The target is a DUF1905 domain-containing protein from Bacteroidota, with the sequence: MTEERLLTDKTAVLEKFRGKGGWTFVRLPEIAPKKNSPFGWVRVRGTIDHYKIRSYHLQSMGNGMLFLPVKAGIRNTLKKQAGDIVRIILYEDNTPTEIPEELKHCLQDVPGVYEAFLSYSNGEKKTLINWIYTAKTDKTKVERIVKTINEIHQKIK

The starting antibody Fv, numbered sequentially along each chain, is: VH: QVQLVQSGAEVKKPGASVKVSCKVSGYILILLIFHWVRQAPGKGLEWMGGFFPADDITIYAQKFQGRVTMTEDTSTDTAYMELSSLRSEDTAVYYCATQRDDDDTGFELDPWGRGTLVTVSS VL: QSALTQPPSASGSPGQSVTISCTGTSSNIGDYSYVSWYQQHPGKAPKLMIYEDSKRASGVPDRFSGSKSGNTASLTVSGLQAEDEADYYCSSYDENLNAVVFGTGTKVTVL

All structures and binding effects described here are computed predictions, not measurements.

The first variant carries heavy-chain D55P, in CDR-H2, and scores about level with the starting design. Asp55 hydrogen-bonds to target His57, whereas proline rests against target Trp41 and Gln59. The new packing may roughly repay the lost polar bond. The starting design remains the running best.

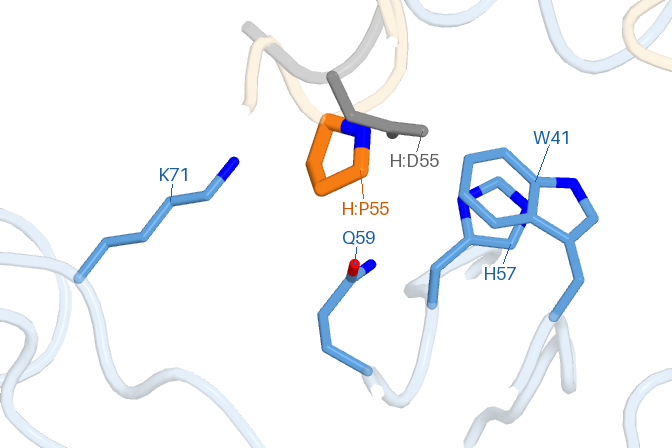
Heavy-chain D55P is shown with target Trp41, His57, Gln59 and Lys71, with the old side chain in gray, the new one in orange and target residues in blue. Throughout, dashed lines are the polar contacts of just the one model drawn; the discussion ignores those that don't recur across predictions.

With heavy-chain F34I in CDR-H1 and E108L in CDR-H3, predicted binding is stronger. Neither position holds a lasting contact with the target, before or after. Elsewhere, heavy-chain Asp55 gains a hydrogen bond to target Gln59, and light-chain Tyr93 exchanges its bond to the backbone of target Phe39 for one to Ser60. The benefit may be indirect, through the way the loops sit, and cannot be assigned to either change alone. Both are carried forward.

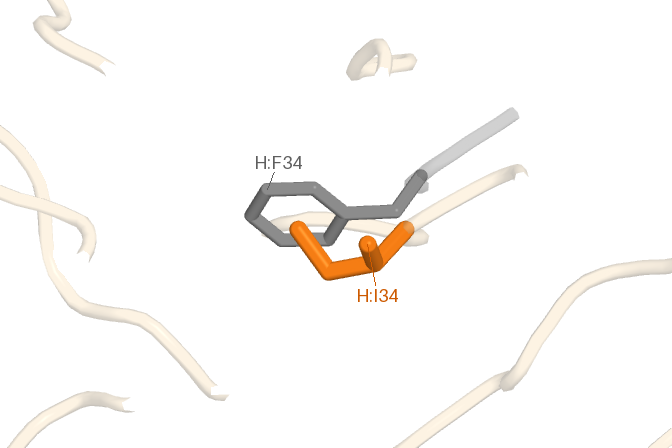
Heavy-chain F34I is shown, with no target residue near enough to draw.

Heavy-chain I30L and I33G, both in CDR-H1, together score about the same as the running best. Leu30 keeps the contact with target Trp131 and adds Thr127 on the same helix, while Gly33 has no side chain to continue the packing against target Trp41. Heavy-chain Asp101 and Asp104 gain salt bridges to target Arg43 and Lys34, respectively. Gains and losses may cancel, and neither change is kept.

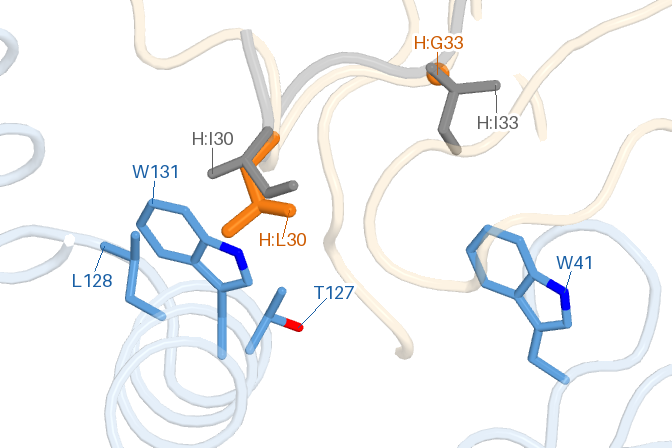
Heavy-chain I30L and I33G are shown with target Trp41, Thr127, Leu128 and Trp131.

Heavy-chain R100F, in CDR-H3, scores far below the running best. Arg100 lies near the similarly charged target Lys155, although in the starting design it forms a salt bridge with target Glu124. Phenylalanine only grazes Glu124. A large nonpolar ring may be poorly suited to these charged surroundings, but the contacts do not explain the size of the drop. Arg100 stays.

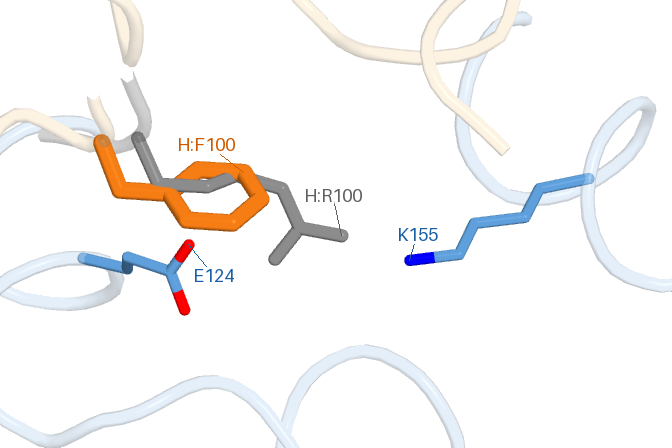
Heavy-chain R100F is shown with target Glu124 and Lys155.

The CDR-H1 change heavy-chain L31F makes predicted binding much weaker. Leu31 nestles among target Tyr120, Glu124, Thr127 and Leu128, a largely helical patch. Phenylalanine loses the contact with Thr127, and nearby heavy-chain Ile28 loses its contact with target Leu128. The site appears to select for shape as well as hydrophobicity, with a rigid ring fitting less well than a smaller, branched side chain. The change is dropped.

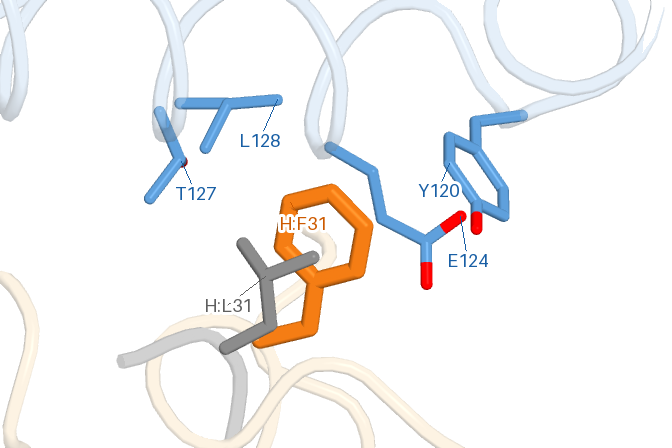
Heavy-chain L31F is shown with target Tyr120, Glu124, Thr127 and Leu128.

Heavy-chain L31D, at the same position, scores far below the running best. Aspartate keeps none of the leucine's contacts, and the antibody shifts on the target. Heavy-chain Ile28 comes away from target Leu128 and Glu151, while heavy-chain Tyr27 gives up its hydrogen bond to target Glu124 and lies against Thr127 and Asn130. A carboxylate is probably costly to bury beside target Leu128 and the acidic Glu124. Leu31 is retained.

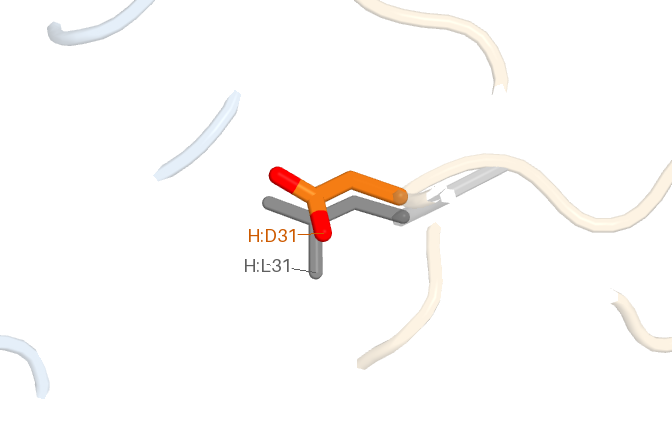
Heavy-chain L31D is shown with the old binder laid onto the new pose and no target residue near enough to draw.

When heavy-chain L31F is paired with light-chain N96Y in CDR-L3, predicted binding is much weaker than for the running best. Phe31 again misses target Thr127, and heavy-chain Ile28 again leaves target Leu128. In the light chain, Tyr96 leans on target Asn63 but lacks the backbone hydrogen bond that Asn96 makes to it. Because L31F alone causes a large loss, this variant says little about the tyrosine, except that it brings no rescue. Neither change is adopted.

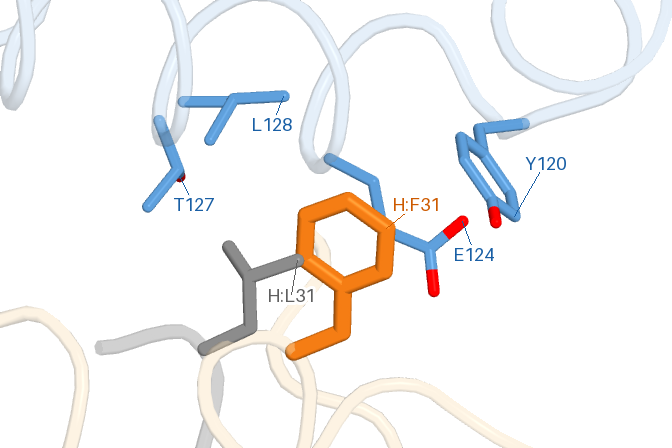
Heavy-chain L31F is shown in this variant with target Tyr120, Glu124, Thr127 and Leu128.

A variant with heavy-chain I28P in CDR-H1 and I57Y in CDR-H2 scores below the running best. Ile28 touches target Leu128, Thr148 and Glu151; proline keeps only Glu151 of these and adds Tyr120. Tyr57 meets the same target residues as the isoleucine, Trp23 and Gln59. Lost hydrophobic packing at position 28 is a plausible cause, although the two changes are not separated. Both are discarded.

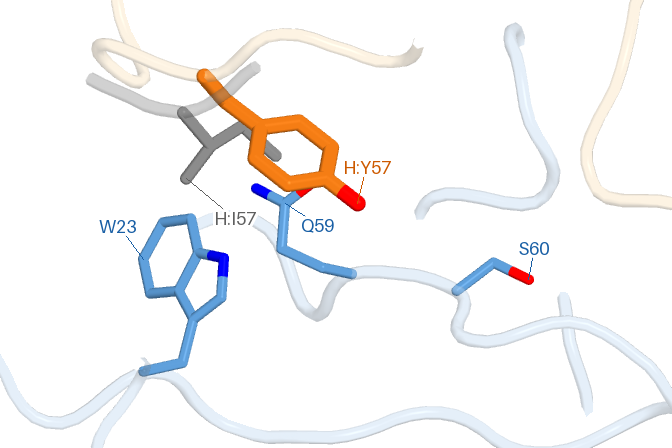
Heavy-chain I57Y is shown with target Trp23, Gln59 and Ser60.

Heavy-chain I33L, in CDR-H1, leaves predicted binding essentially unchanged. Leucine preserves the contact with target Trp41 and also reaches Pro38. Heavy-chain Asp104 gains a salt bridge to target Lys34, while heavy-chain Asp55 loses its hydrogen bond to target Gln59. This nonpolar part of the target loop seems to accept either isomer, and the running best keeps Ile33.

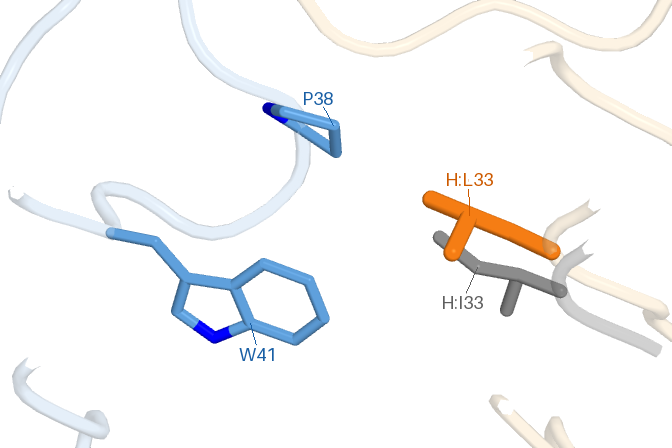
Heavy-chain I33L is shown with target Pro38 and Trp41.

Light-chain Y34S, in CDR-L1, scores on a par with the running best. Tyr34 lies against target Asn36 and makes a backbone hydrogen bond to it, whereas serine has no persistent contact. Light-chain Tyr32 also loses its backbone bond to Asn36, but heavy-chain Asp104 gains a salt bridge to target Lys34. These light-chain contacts therefore appear dispensable or replaceable. The change is not carried forward.

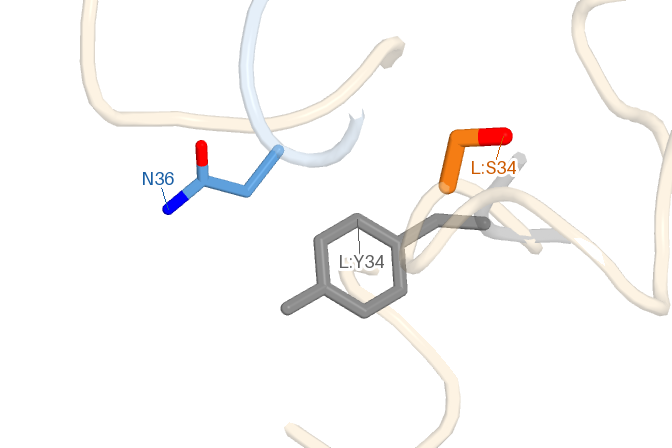
Light-chain Y34S is shown with target Asn36.

Combining heavy-chain D55P with light-chain S33T in CDR-L1 gives weaker predicted binding. In the running best, Asp55 hydrogen-bonds to target His57 and Gln59 and has a backbone bond to Lys71; proline merely brushes His57. Light-chain Thr33 loses the serine's marginal contact with target Asn36. D55P is neutral in the starting design, so it may cost more once the aspartate is more fully engaged, though S33T could also contribute. The running best is unchanged.

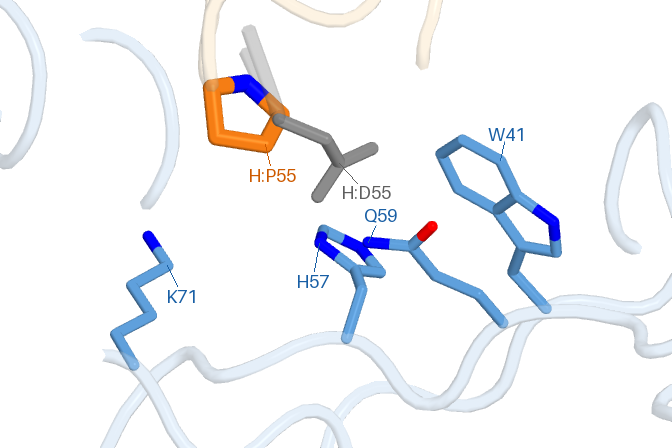
Heavy-chain D55P is shown in this variant with target Trp41, His57, Gln59 and Lys71.

Heavy-chain L31F together with light-chain Y34R and Y93L scores far below the running best. The replaced residues serve different sites: heavy-chain Leu31 lies on the helical patch, light-chain Tyr34 on target Asn36, and light-chain Tyr93, in CDR-L3, on target Phe39 with a hydrogen bond to Ser60. The variant cannot be placed reliably on the target, so its new contacts are unknown. L31F may account for much of the loss, and none of the changes is kept.

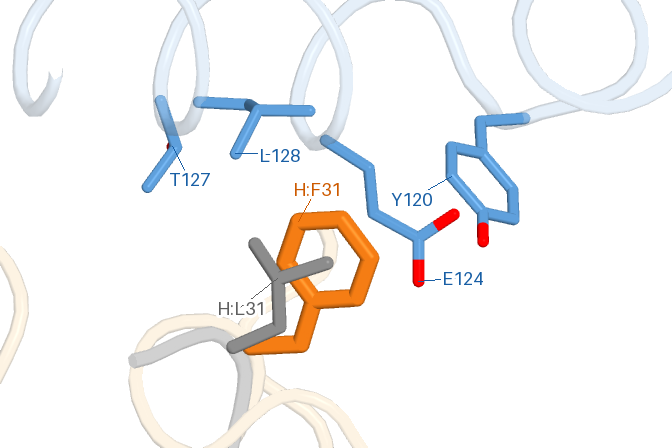
Heavy-chain L31F from this combination is shown with target Tyr120, Glu124, Thr127 and Leu128.

Heavy-chain D101N, in CDR-H3, scores above the running best. Asp101 only skims target Trp41, His57, Glu124 and Thr127, and asparagine retains just the faint contact with Glu124. Neighboring contacts rearrange: heavy-chain Ile33 moves from target Trp41 to Pro38, heavy-chain Asp55 and Ile57 settle against Trp41, and Asp55 loses its hydrogen bonds to target His57 and Gln59. Removing a negative charge near Glu124, while keeping a polar side chain of similar size, may ease repulsion. This variant becomes the running best.

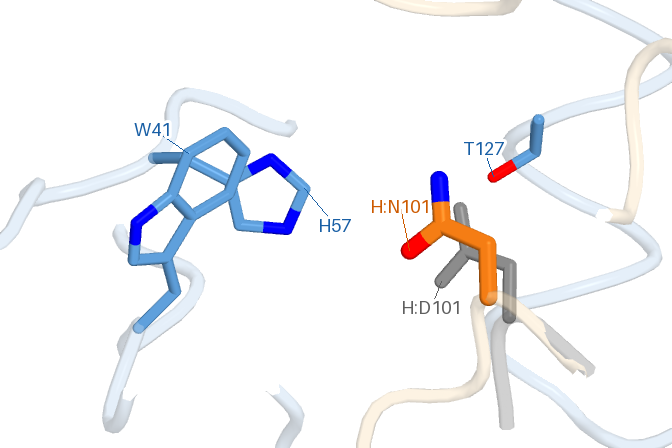
Heavy-chain D101N is shown with target Trp41, His57 and Thr127.

With light-chain N96D in CDR-L3, predicted binding is about the same. Both residues rest against target Asn63 and share a backbone-to-backbone hydrogen bond with it. That bond does not involve the side-chain amide, which may be why a similarly shaped acid is tolerated. Asn96 stays.

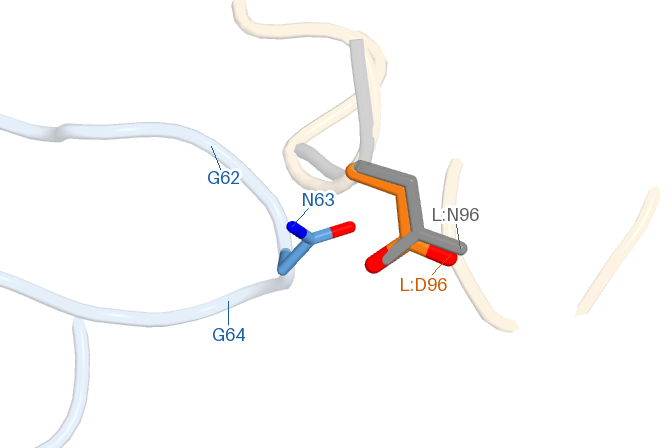
Light-chain N96D is shown with target Gly62, Asn63 and Gly64.

The heavy-chain changes L29F, T58A and F107G, one in each CDR, together make predicted binding stronger. None of these positions has a stable target contact in either the running best or the variant. New contacts form elsewhere: heavy-chain Ile30 reaches target Leu128, heavy-chain Gly106 bonds backbone to backbone with target Asn36, and light-chain Tyr93 regains its bond to the backbone of target Phe39. Losses include a salt bridge between heavy-chain Arg100 and target Glu124. Glycine may let CDR-H3 settle against the target loop, but no single change can be credited. All three are carried forward.

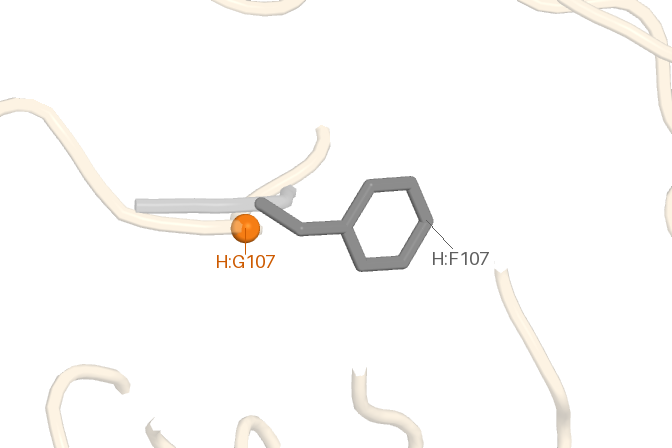
Heavy-chain F107G is shown, with no target residue near enough to draw.

A variant with heavy-chain D103S and light-chain Y32S and V100A scores below the running best. Asp103, in CDR-H3, forms a salt bridge with target Arg43, whereas serine makes only glancing contacts with target Lys34, Asn36, Ser37 and Pro38. Heavy-chain Thr105 and Gly106 also lose their backbone bonds to Asn36, although heavy-chain Arg100 pairs again with target Glu124. The two light-chain positions have little or no target contact either way. This suggests, without isolating it, that the acid helps anchor CDR-H3. The changes are dropped.

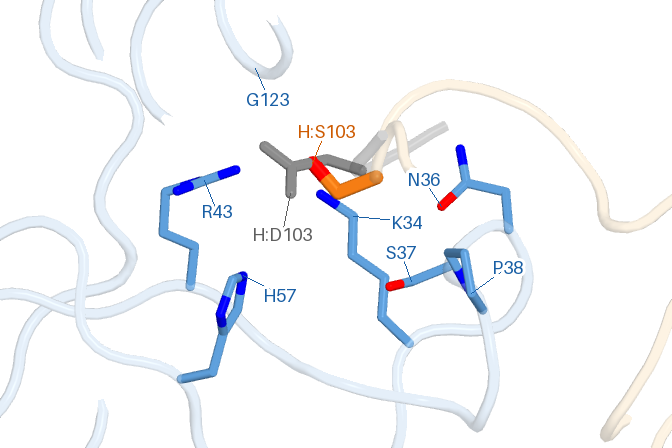
Heavy-chain D103S is shown with target Lys34, Asn36, Ser37, Pro38, Arg43, His57 and Gly123.

For heavy-chain Y27D combined with light-chain S33D and N98T, predicted binding is much weaker. Tyr27, in CDR-H1, lies against target Tyr120 and hydrogen-bonds to Glu124; aspartate instead bonds to Tyr120 and forms a salt bridge with target Lys155. Light-chain Asp33 loses the serine's slight contact with target Lys35, and light-chain Thr98 trades packing against target Ser60 for a bond to the backbone of Gly62. Light-chain Tyr93 also loses its bond to Ser60. New charge pairs apparently fail to replace the lost packing, though each change's share is unknown. None is kept.

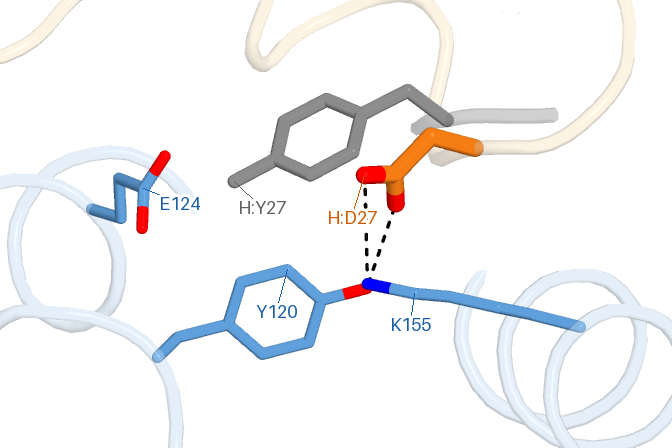
Heavy-chain Y27D is shown with target Tyr120, Glu124 and Lys155.

The best design overall carries heavy-chain L29F, F34I, T58A, D101N, F107G and E108L, with the light chain unaltered. It scores far above the starting design, and its interface is predicted with confidence. Its sequence is: VH: QVQLVQSGAEVKKPGASVKVSCKVSGYIFILLIIHWVRQAPGKGLEWMGGFFPADDIAIYAQKFQGRVTMTEDTSTDTAYMELSSLRSEDTAVYYCATQRNDDDTGGLLDPWGRGTLVTVSS VL: QSALTQPPSASGSPGQSVTISCTGTSSNIGDYSYVSWYQQHPGKAPKLMIYEDSKRASGVPDRFSGSKSGNTASLTVSGLQAEDEADYYCSSYDENLNAVVFGTGTKVTVL

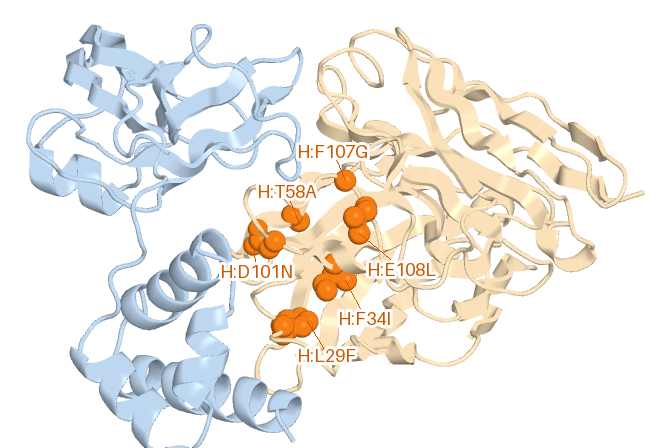
The whole final complex is shown with the target in pale blue, the binder in pale orange and the side chains that differ from the start as orange spheres.

The predictions favor a binder that covers the target's helical patch around Leu128 and Trp131 with branched aliphatic side chains, here heavy-chain Ile28, Ile30 and Leu31, alongside the aromatic Tyr27. The evidence is clearest for Leu31, where both a ring and an acid sharply weaken predicted binding. A second nonpolar patch, target Pro38, Phe39 and Trp41, is covered by heavy-chain Ile33, His35, Trp47, Phe52, Ile57 and Ile59 and light-chain Tyr93, though most of these are not varied individually. Light-chain Glu95 and Asn96 add backbone bonds at target Asn63.

In heavy-chain CDR-H3, the predictions favor arginine over phenylalanine at position 100, a neutral amide at 101 near target Glu124, and acids at 103 and 104 facing target Arg43 and Lys34, with the following backbone bonded to target Asn36. They disfavor aromatic bulk or negative charge at heavy-chain position 31, and combinations that remove heavy-chain Tyr27, Ile28 or Asp103. The predicted gains all come from positions with little or no direct target contact when changed, which argues for preserving the packed core and adjusting the residues around it.